Q: What is the target, and where does the binder sit?

A: It is an acetyltransferase from Geodermatophilaceae, possibly just one domain. A nanobody is modelled against several of its strands and the adjoining loops. All structures and outcomes here are computed, and nothing has been measured.

Q: The target sequence is: MEITVVDVPERGRFEIRDGERVVGLASYHVHEGVMTLPHTEIDPTMGGRGLGTQLVATVLTAARERGLHVLPYCSFIRKYLVDHPEQLDLVADADRPTFGLAPAHS

The starting nanobody is: QVQLVESGGGLVQAGGSLRLSCAVSGRTSSVGSMGWFRQAPGKEREFVAGILFRLELTYVADSAKGRFTISRDNAKNSVYLQMDSLKPEDTALYYCAAGERDTLSGWLKEDFYLYWGQGTQVTVSS

In silico complex, binder last:
């Protein structure tokens, strides 16, 4: 089992692969400093191995390195952000209520 | 509503090549995926190769990896299985299958596919 996450910009997605087999993907669009994340899919037969977490972590790291804010329309990425609140600064304060995410301050 | 017709099977010596074709007719706009399965005598039918149309993904089973290639010709509503370096253990009845879903969930399994061809025999002699 050789898991890699690869950015495939010509198809607008990150792929998580087991060897040559694509076992998951996260699609994206980048426009004016914003990475929109509409769809994430993981092969459910690969469930319980942390592949979705690994994929999302790589995508969010890439967004941060590129200086982008994110719009997490995909529910899997929103769940990841709930579980990793230190990453919430990737979502603009004004956008957080749209996605059900914790406000920046109480 | 979707009809599949396989062709291209036959007798070939070990090390040889064959190209299987699957012609799709009927409500072709409802097809989002296609696969090739095979069944040797006395064995269960097994996945050989598959293609997801909109995700643009293909996969070939480990037993055929590096030897078989699946491809699609959108203009002709056809899917092909190129089989190179054939071995006697590749001898089987090969089925084309079509599904309506275009998703990673379950696409290597028989029950993912709703429509099936009659099969084309491939026989590899030593």
């Amino acid at each position: 089992m050789e898991i890699t996450v690869v950015d495939v910009p010509e198809r607008g997605r990150f792929e998580i692969r087991d060897g040559e087999r694509v076992v998951g993907l996260a699609s994206y669009h980048v426009h004016e400093g914003v990475m929109t994340l509409p769809h994430t899919e993981i092969d459910p037969t690969m469930g319980g191995r942390g592949l979705g977490t690994q994929l999302v972590a790589t995508v969010l790291t890439a967004a941060r390195e590129r200086g982008l804010h994110v719009l997490p329309y995909c529910s899997f990425i929103r769940k990841y952000l709930v579980d990793h609140p230190e990453q919430l600064d990737l979502v603009a304060d004004a956008d957080r209520p749209t996605f059900g995410l914790a406000p920046a301050h109480s | 509503q979707v009809q599949l017709v396989e062709s291209g099977g036959g007798l070939v010596q070990a090390g040889g090549s064959l190209r299987l074709s699957c012609a799709v007719s009927g409500r072709t706009s409802s097809v989002g995926s296609m696969g090739w399965f095979r069944q040797a005598p006395g064995k269960e039918r097994e996945f050989v190769a598959g293609i997801l149309f909109r995700l643009e993904l293909t996969y070939v089973a480990d037993s055929a990896k590096g030897r078989f290639t699946i491809s699609r010709d959108n203009a002709k509503n056809s899917v092909y299985l190129q089989m190179d370096s054939l071995k006697p253990e590749d001898t089987a009845l090969y089925y084309c299958a079509a599904g309506e879903r275009d998703t990673l969930s379950g696409w290597l399994k028989e029950d993912f596919y709703l429509y099936w061809g009659q099969g084309t025999q491939v026989t590899v002699s030593s």

Which residues meet?

A: Numbering is sequential along each chain, with no antibody scheme. In the binder's CDR2, Leu55 lies against target Leu25 and makes a backbone hydrogen bond to Arg13. Glu56 forms a salt bridge and a backbone hydrogen bond with target Arg11. Leu57, Tyr59 and framework Lys65 touch target Val22, Arg21 and Glu20, respectively.

In CDR3, Thr103 and the backbone of Leu104 hydrogen-bond to target Glu41. Leu104 also nestles against target Val23, Gly24, Glu41 and Asp43, while Ser105 meets target Pro44.

Q: What does the mutant Arg54Lys/Leu57Ile/Leu104Ile do?

A: It is expected to enhance affinity and becomes the current lead. Ile57 keeps target Val22 and adds Arg13, Ile104 retains leucine's contacts, and neither residue at 54 steadily touches the target. The added contact may help, but this mutant alone cannot separate the three changes.

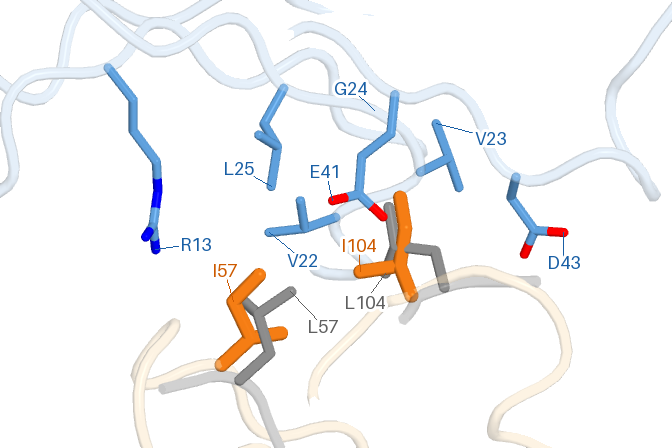
Leu104Ile and Leu57Ile near target Arg13, Val22, Val23 and Glu41, with old side chains gray, new ones orange and target residues blue. Throughout, dashed lines are the polar contacts of just the one model drawn; the description keeps to bonds found in a majority of the models.

Q: What about Tyr59Met?

A: Predicted affinity is lower, so tyrosine stays. Both side chains touch target Arg21, leaving the difference unexplained by contacts alone. A flat ring may support arginine better than a flexible chain does.

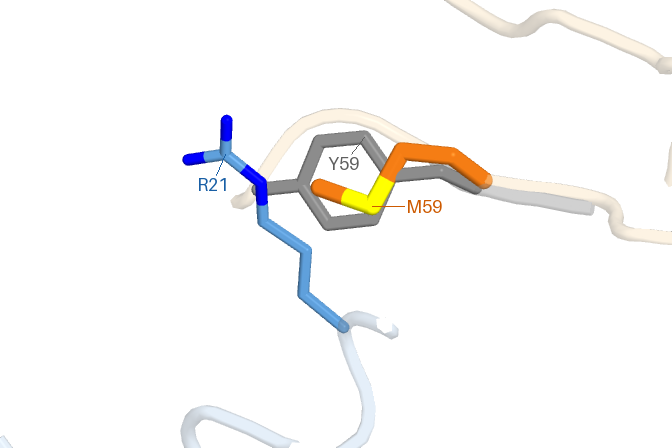
Tyr59Met beside target Arg21.

Q: How does Glu56Pro/Ile57Tyr/Leu108Thr fare?

A: It is strongly disfavored by the calculation, with no reliable placement on the target. Proline cannot keep Glu56's salt bridge to target Arg11, tyrosine adds bulk where Ile57 meets Arg13 and Val22, and threonine replaces a leucine that grazes Arg21. Any of these could contribute.

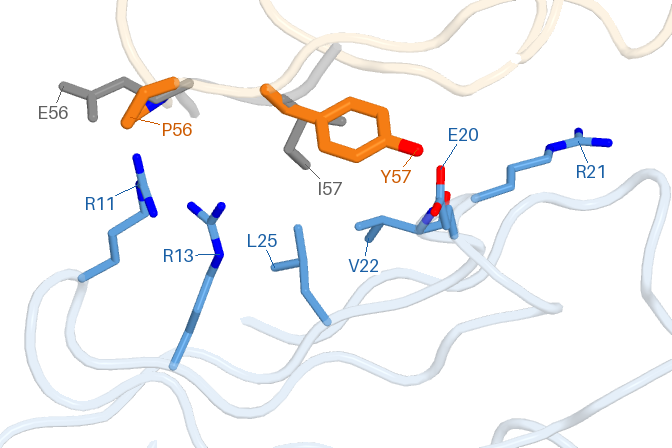
Ile57Tyr and Glu56Pro overlaid on the earlier pose, near target Arg11, Arg13 and Val22.

Q: And Glu56Met/Ile104Ser/Leu108Ile?

A: This mutant is far inferior by the score, and its position is uncertain. Methionine removes the charge facing target Arg11, while serine offers little to cover target Val23 and its neighbors. Both are plausible costs, though neither is separable from the change at 108.

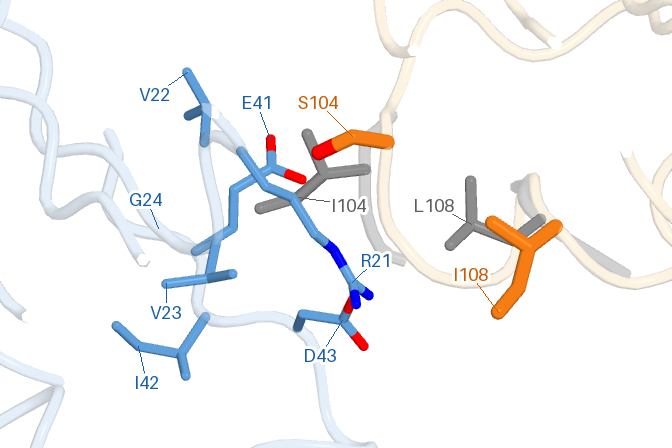
Ile104Ser and Leu108Ile superimposed on the earlier pose, near target Arg21, Val23 and Glu41.

Q: What happens with Ser105Asn alone?

A: Predicted affinity is much lower. Serine brushes target Glu41 and Pro44, whereas asparagine rests against Pro44 only, and the binder shifts. Its short, polar amide may fit this spot poorly.

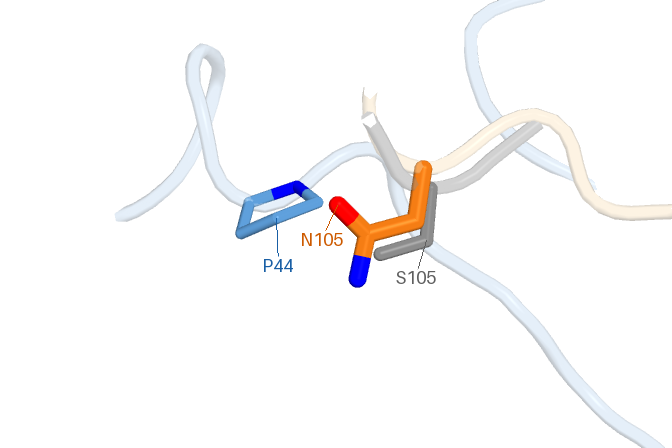
Ser105Asn next to target Pro44.

Q: What comes of Glu56Ser/Thr103Leu/Ser105Ile?

A: It is expected to reduce affinity sharply, and no convincing binding arrangement emerges. Serine cannot form the salt bridge to target Arg11, and leucine lacks the hydroxyl that Thr103 can offer target Glu41. Those losses could matter, as could the added bulk at 105.

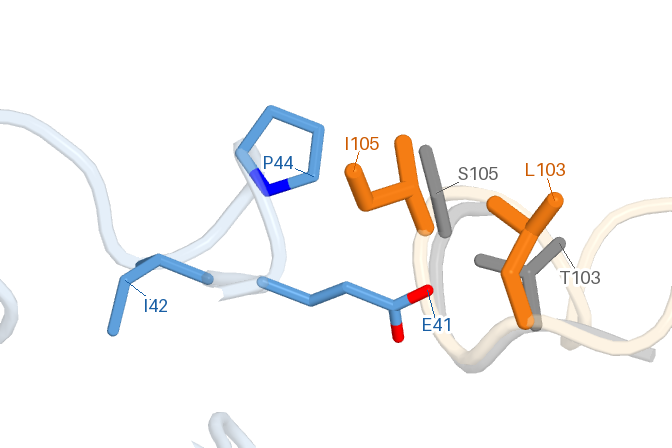
Ser105Ile and Thr103Leu near target Glu41, Ile42 and Pro44.

Q: How does Ile104His compare with the current lead?

A: The calculation disfavors it heavily and cannot place the binder with confidence. Isoleucine fits against target Val23, Gly24, Glu41 and Asp43. A flat, polar ring probably suits that space badly, and it may also disturb the backbone hydrogen bond to Glu41.

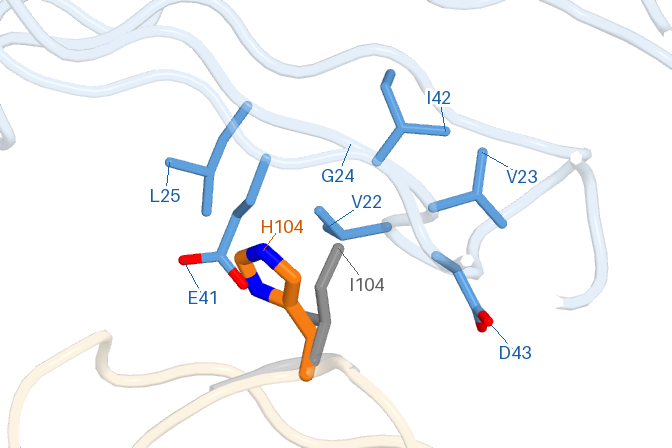
Ile104His laid onto the earlier pose, among target Val23, Gly24, Glu41 and Asp43.

Q: What is the outcome for Ser105Lys?

A: It is superior by the score and becomes the current lead. Lysine packs against target Glu41 and Pro44, which serine only skims, and binder Ile104 trades target Gly24 for Ile42. The long chain probably supplies useful contact. Its positive charge may also suit this acidic loop, although no salt bridge appears.

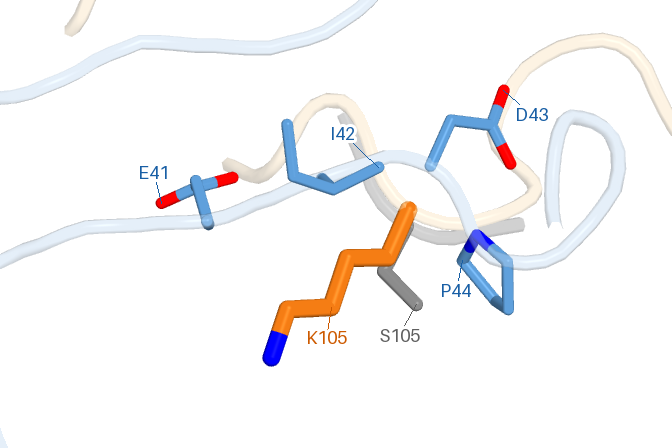
Ser105Lys beside target Glu41, Ile42, Asp43 and Pro44.

Q: What if Ile57Leu restores the starting residue?

A: Predicted affinity falls, so isoleucine stays. Leucine holds target Val22 but loses Arg13. This isolated change suggests that Ile57 contributed to the first mutant's gain.

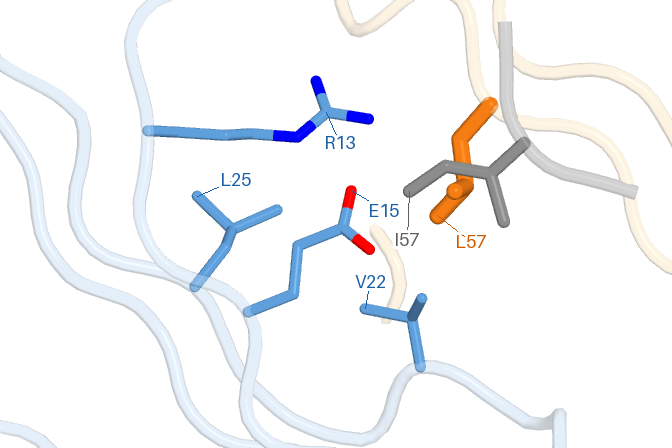
Ile57Leu near target Arg13, Val22 and Leu25.

Q: Does Tyr59Glu help or hurt?

A: It is expected to reduce affinity. Glutamate touches target Arg21 without forming a salt bridge. Binder Lys65 loses target Glu20, while Ile104 regains target Gly24. As with methionine, the missing aromatic ring may be the cost, and an opposite charge does not compensate.

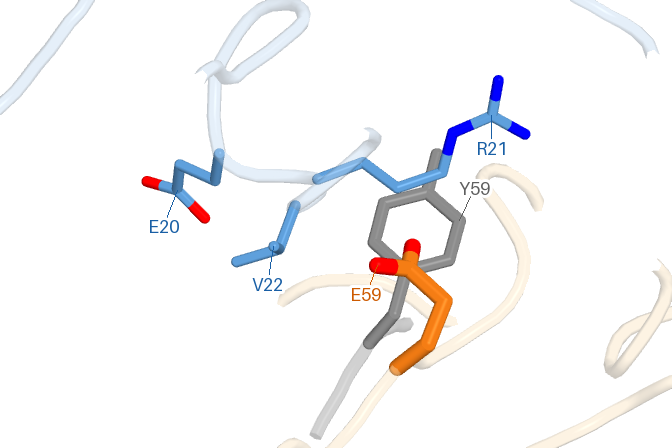
Tyr59Glu near target Glu20, Arg21 and Val22.

Q: Where does Ile57Val land?

A: It is inferior to the current lead by the score. Like leucine, valine keeps target Val22 and misses Arg13. Valine branches like isoleucine but is a carbon shorter, so reaching both partners seems to take isoleucine's combination of shape and length.

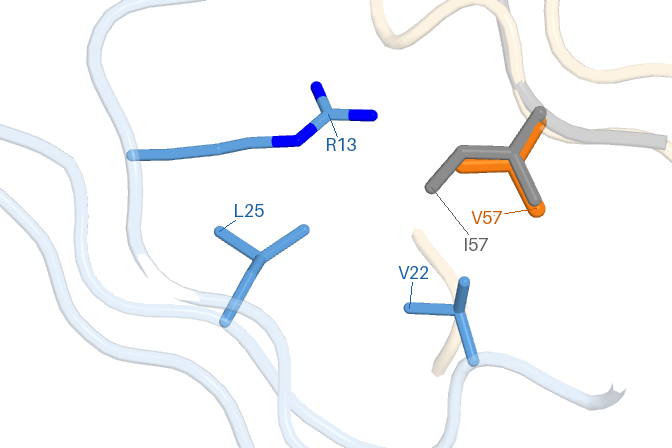
Ile57Val near target Arg13, Val22 and Leu25.

Q: What about Leu55Ile/Ile57Leu/Leu108Pro?

A: Predicted affinity drops steeply, with no dependable pose. Ile57Leu is already unfavorable alone. In addition, isoleucine reshapes the side chain facing target Leu25, and proline constrains the backbone where Leu108 now rests on target Arg21. Their separate effects are unknown.

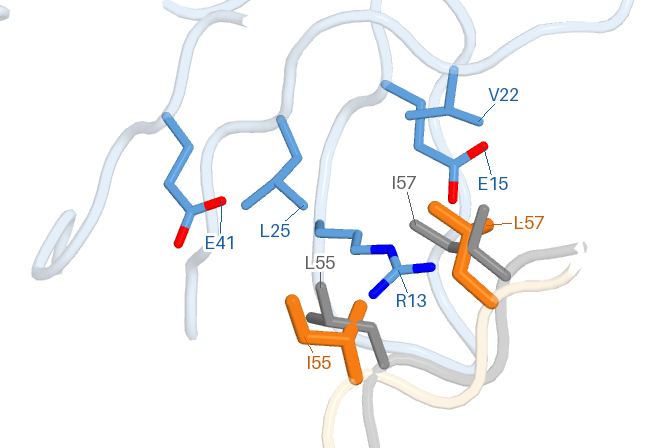
Leu55Ile and Ile57Leu near target Arg13, Val22 and Leu25.

Q: How does Gly106Met do?

A: It is favored by the calculation and carried forward as the current lead. Glycine offers only a backbone hydrogen bond to target Asp43. Methionine preserves that bond and lays its flexible side chain against target Pro44 and Thr45, which probably explains the gain.

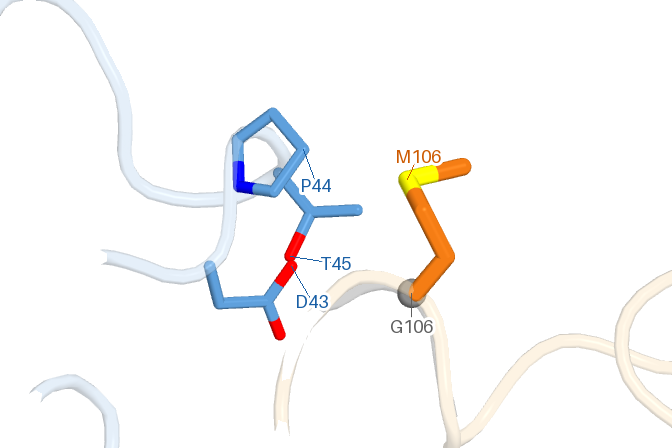
Gly106Met beside target Asp43, Pro44 and Thr45.

Q: And Leu55Phe/Tyr59Arg/Thr103Met?

A: It is far inferior by the score, and how it would sit is unclear. Phenylalanine may crowd target Leu25, arginine brings a like charge to target Arg21, and methionine gives up the hydroxyl facing target Glu41. No single change can be blamed.

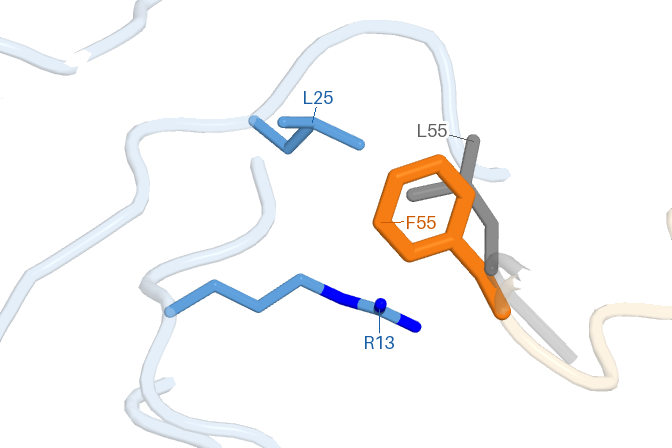
Leu55Phe overlaid on the earlier pose, near target Arg13 and Leu25.

Q: What does Tyr59Lys/Lys105Ile/Leu108Ile give?

A: A large loss of affinity is expected, again without a trustworthy placement. Two changes alter the residues touching target Arg21, one adding a potentially repulsive charge. The other removes the lysine lying along target Glu41 and Pro44. Their shares cannot be told apart.

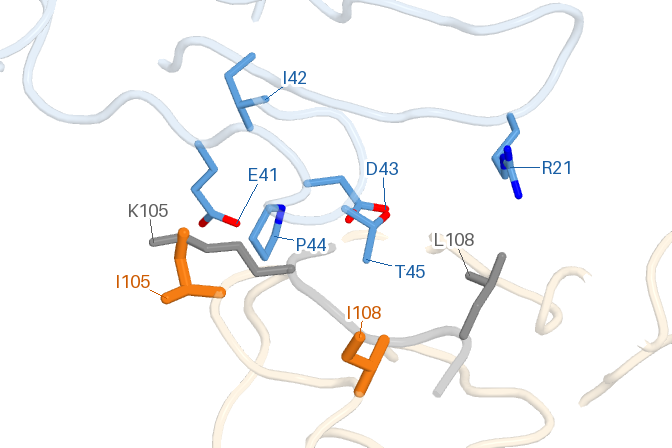
Lys105Ile and Leu108Ile near target Arg21, Glu41 and Pro44.

Q: What happens with Lys105Leu?

A: Predicted affinity is far lower. Leucine keeps target Glu41 and Pro44 and even adds Ile42, but binder Met106 loses its backbone hydrogen bond to target Asp43. That loss, or the missing positive charge, may outweigh the extra packing.

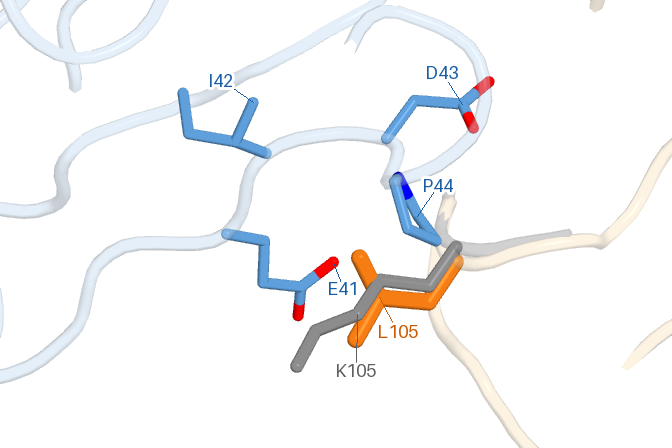
Lys105Leu beside target Glu41, Ile42, Asp43 and Pro44.

Q: Which design comes out best overall?

A: The one carrying Arg54Lys/Leu57Ile/Leu104Ile/Ser105Lys/Gly106Met. It is far superior to the start by the score, and its interface is predicted with confidence.

Its sequence is: QVQLVESGGGLVQAGGSLRLSCAVSGRTSSVGSMGWFRQAPGKEREFVAGILFKLEITYVADSAKGRFTISRDNAKNSVYLQMDSLKPEDTALYYCAAGERDTIKMWLKEDFYLYWGQGTQVTVSS

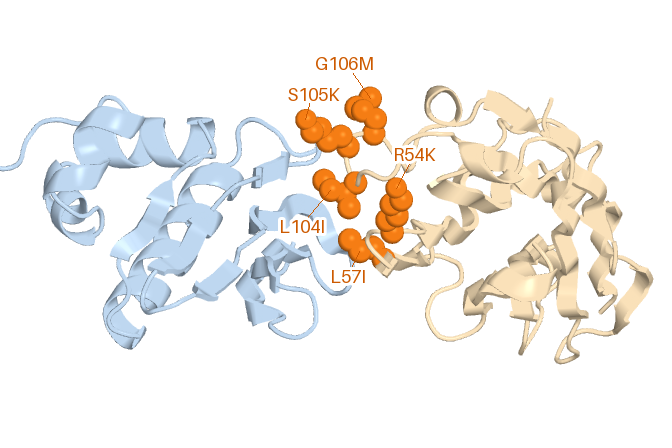
The whole final complex, with the target pale blue, the binder pale orange and side chains that differ from the start as orange spheres.

Q: What does this target want from a binder?

A: In CDR2, the predictions favor isoleucine at 57, spanning target Arg13 and Val22, and tyrosine at 59 against target Arg21. In CDR3, they favor an aliphatic residue at 104, long, positive lysine at 105 along target Glu41 and Pro44, and methionine at 106 over target Pro44 and Thr45. Backbone hydrogen bonds from binder 104 and 106 to target Glu41 and Asp43 appear worth preserving.

The favored design also keeps Leu55 against target Leu25, acidic Glu56 against Arg11, Lys65 against Glu20, polar Thr103 against Glu41 and Leu108 against Arg21. None is changed alone, so their individual importance is less certain.

The predictions argue against leucine or valine at 57, methionine or glutamate at 59, histidine at 104, and asparagine or leucine at 105. They favor added packing where it leaves the existing hydrogen bonds intact.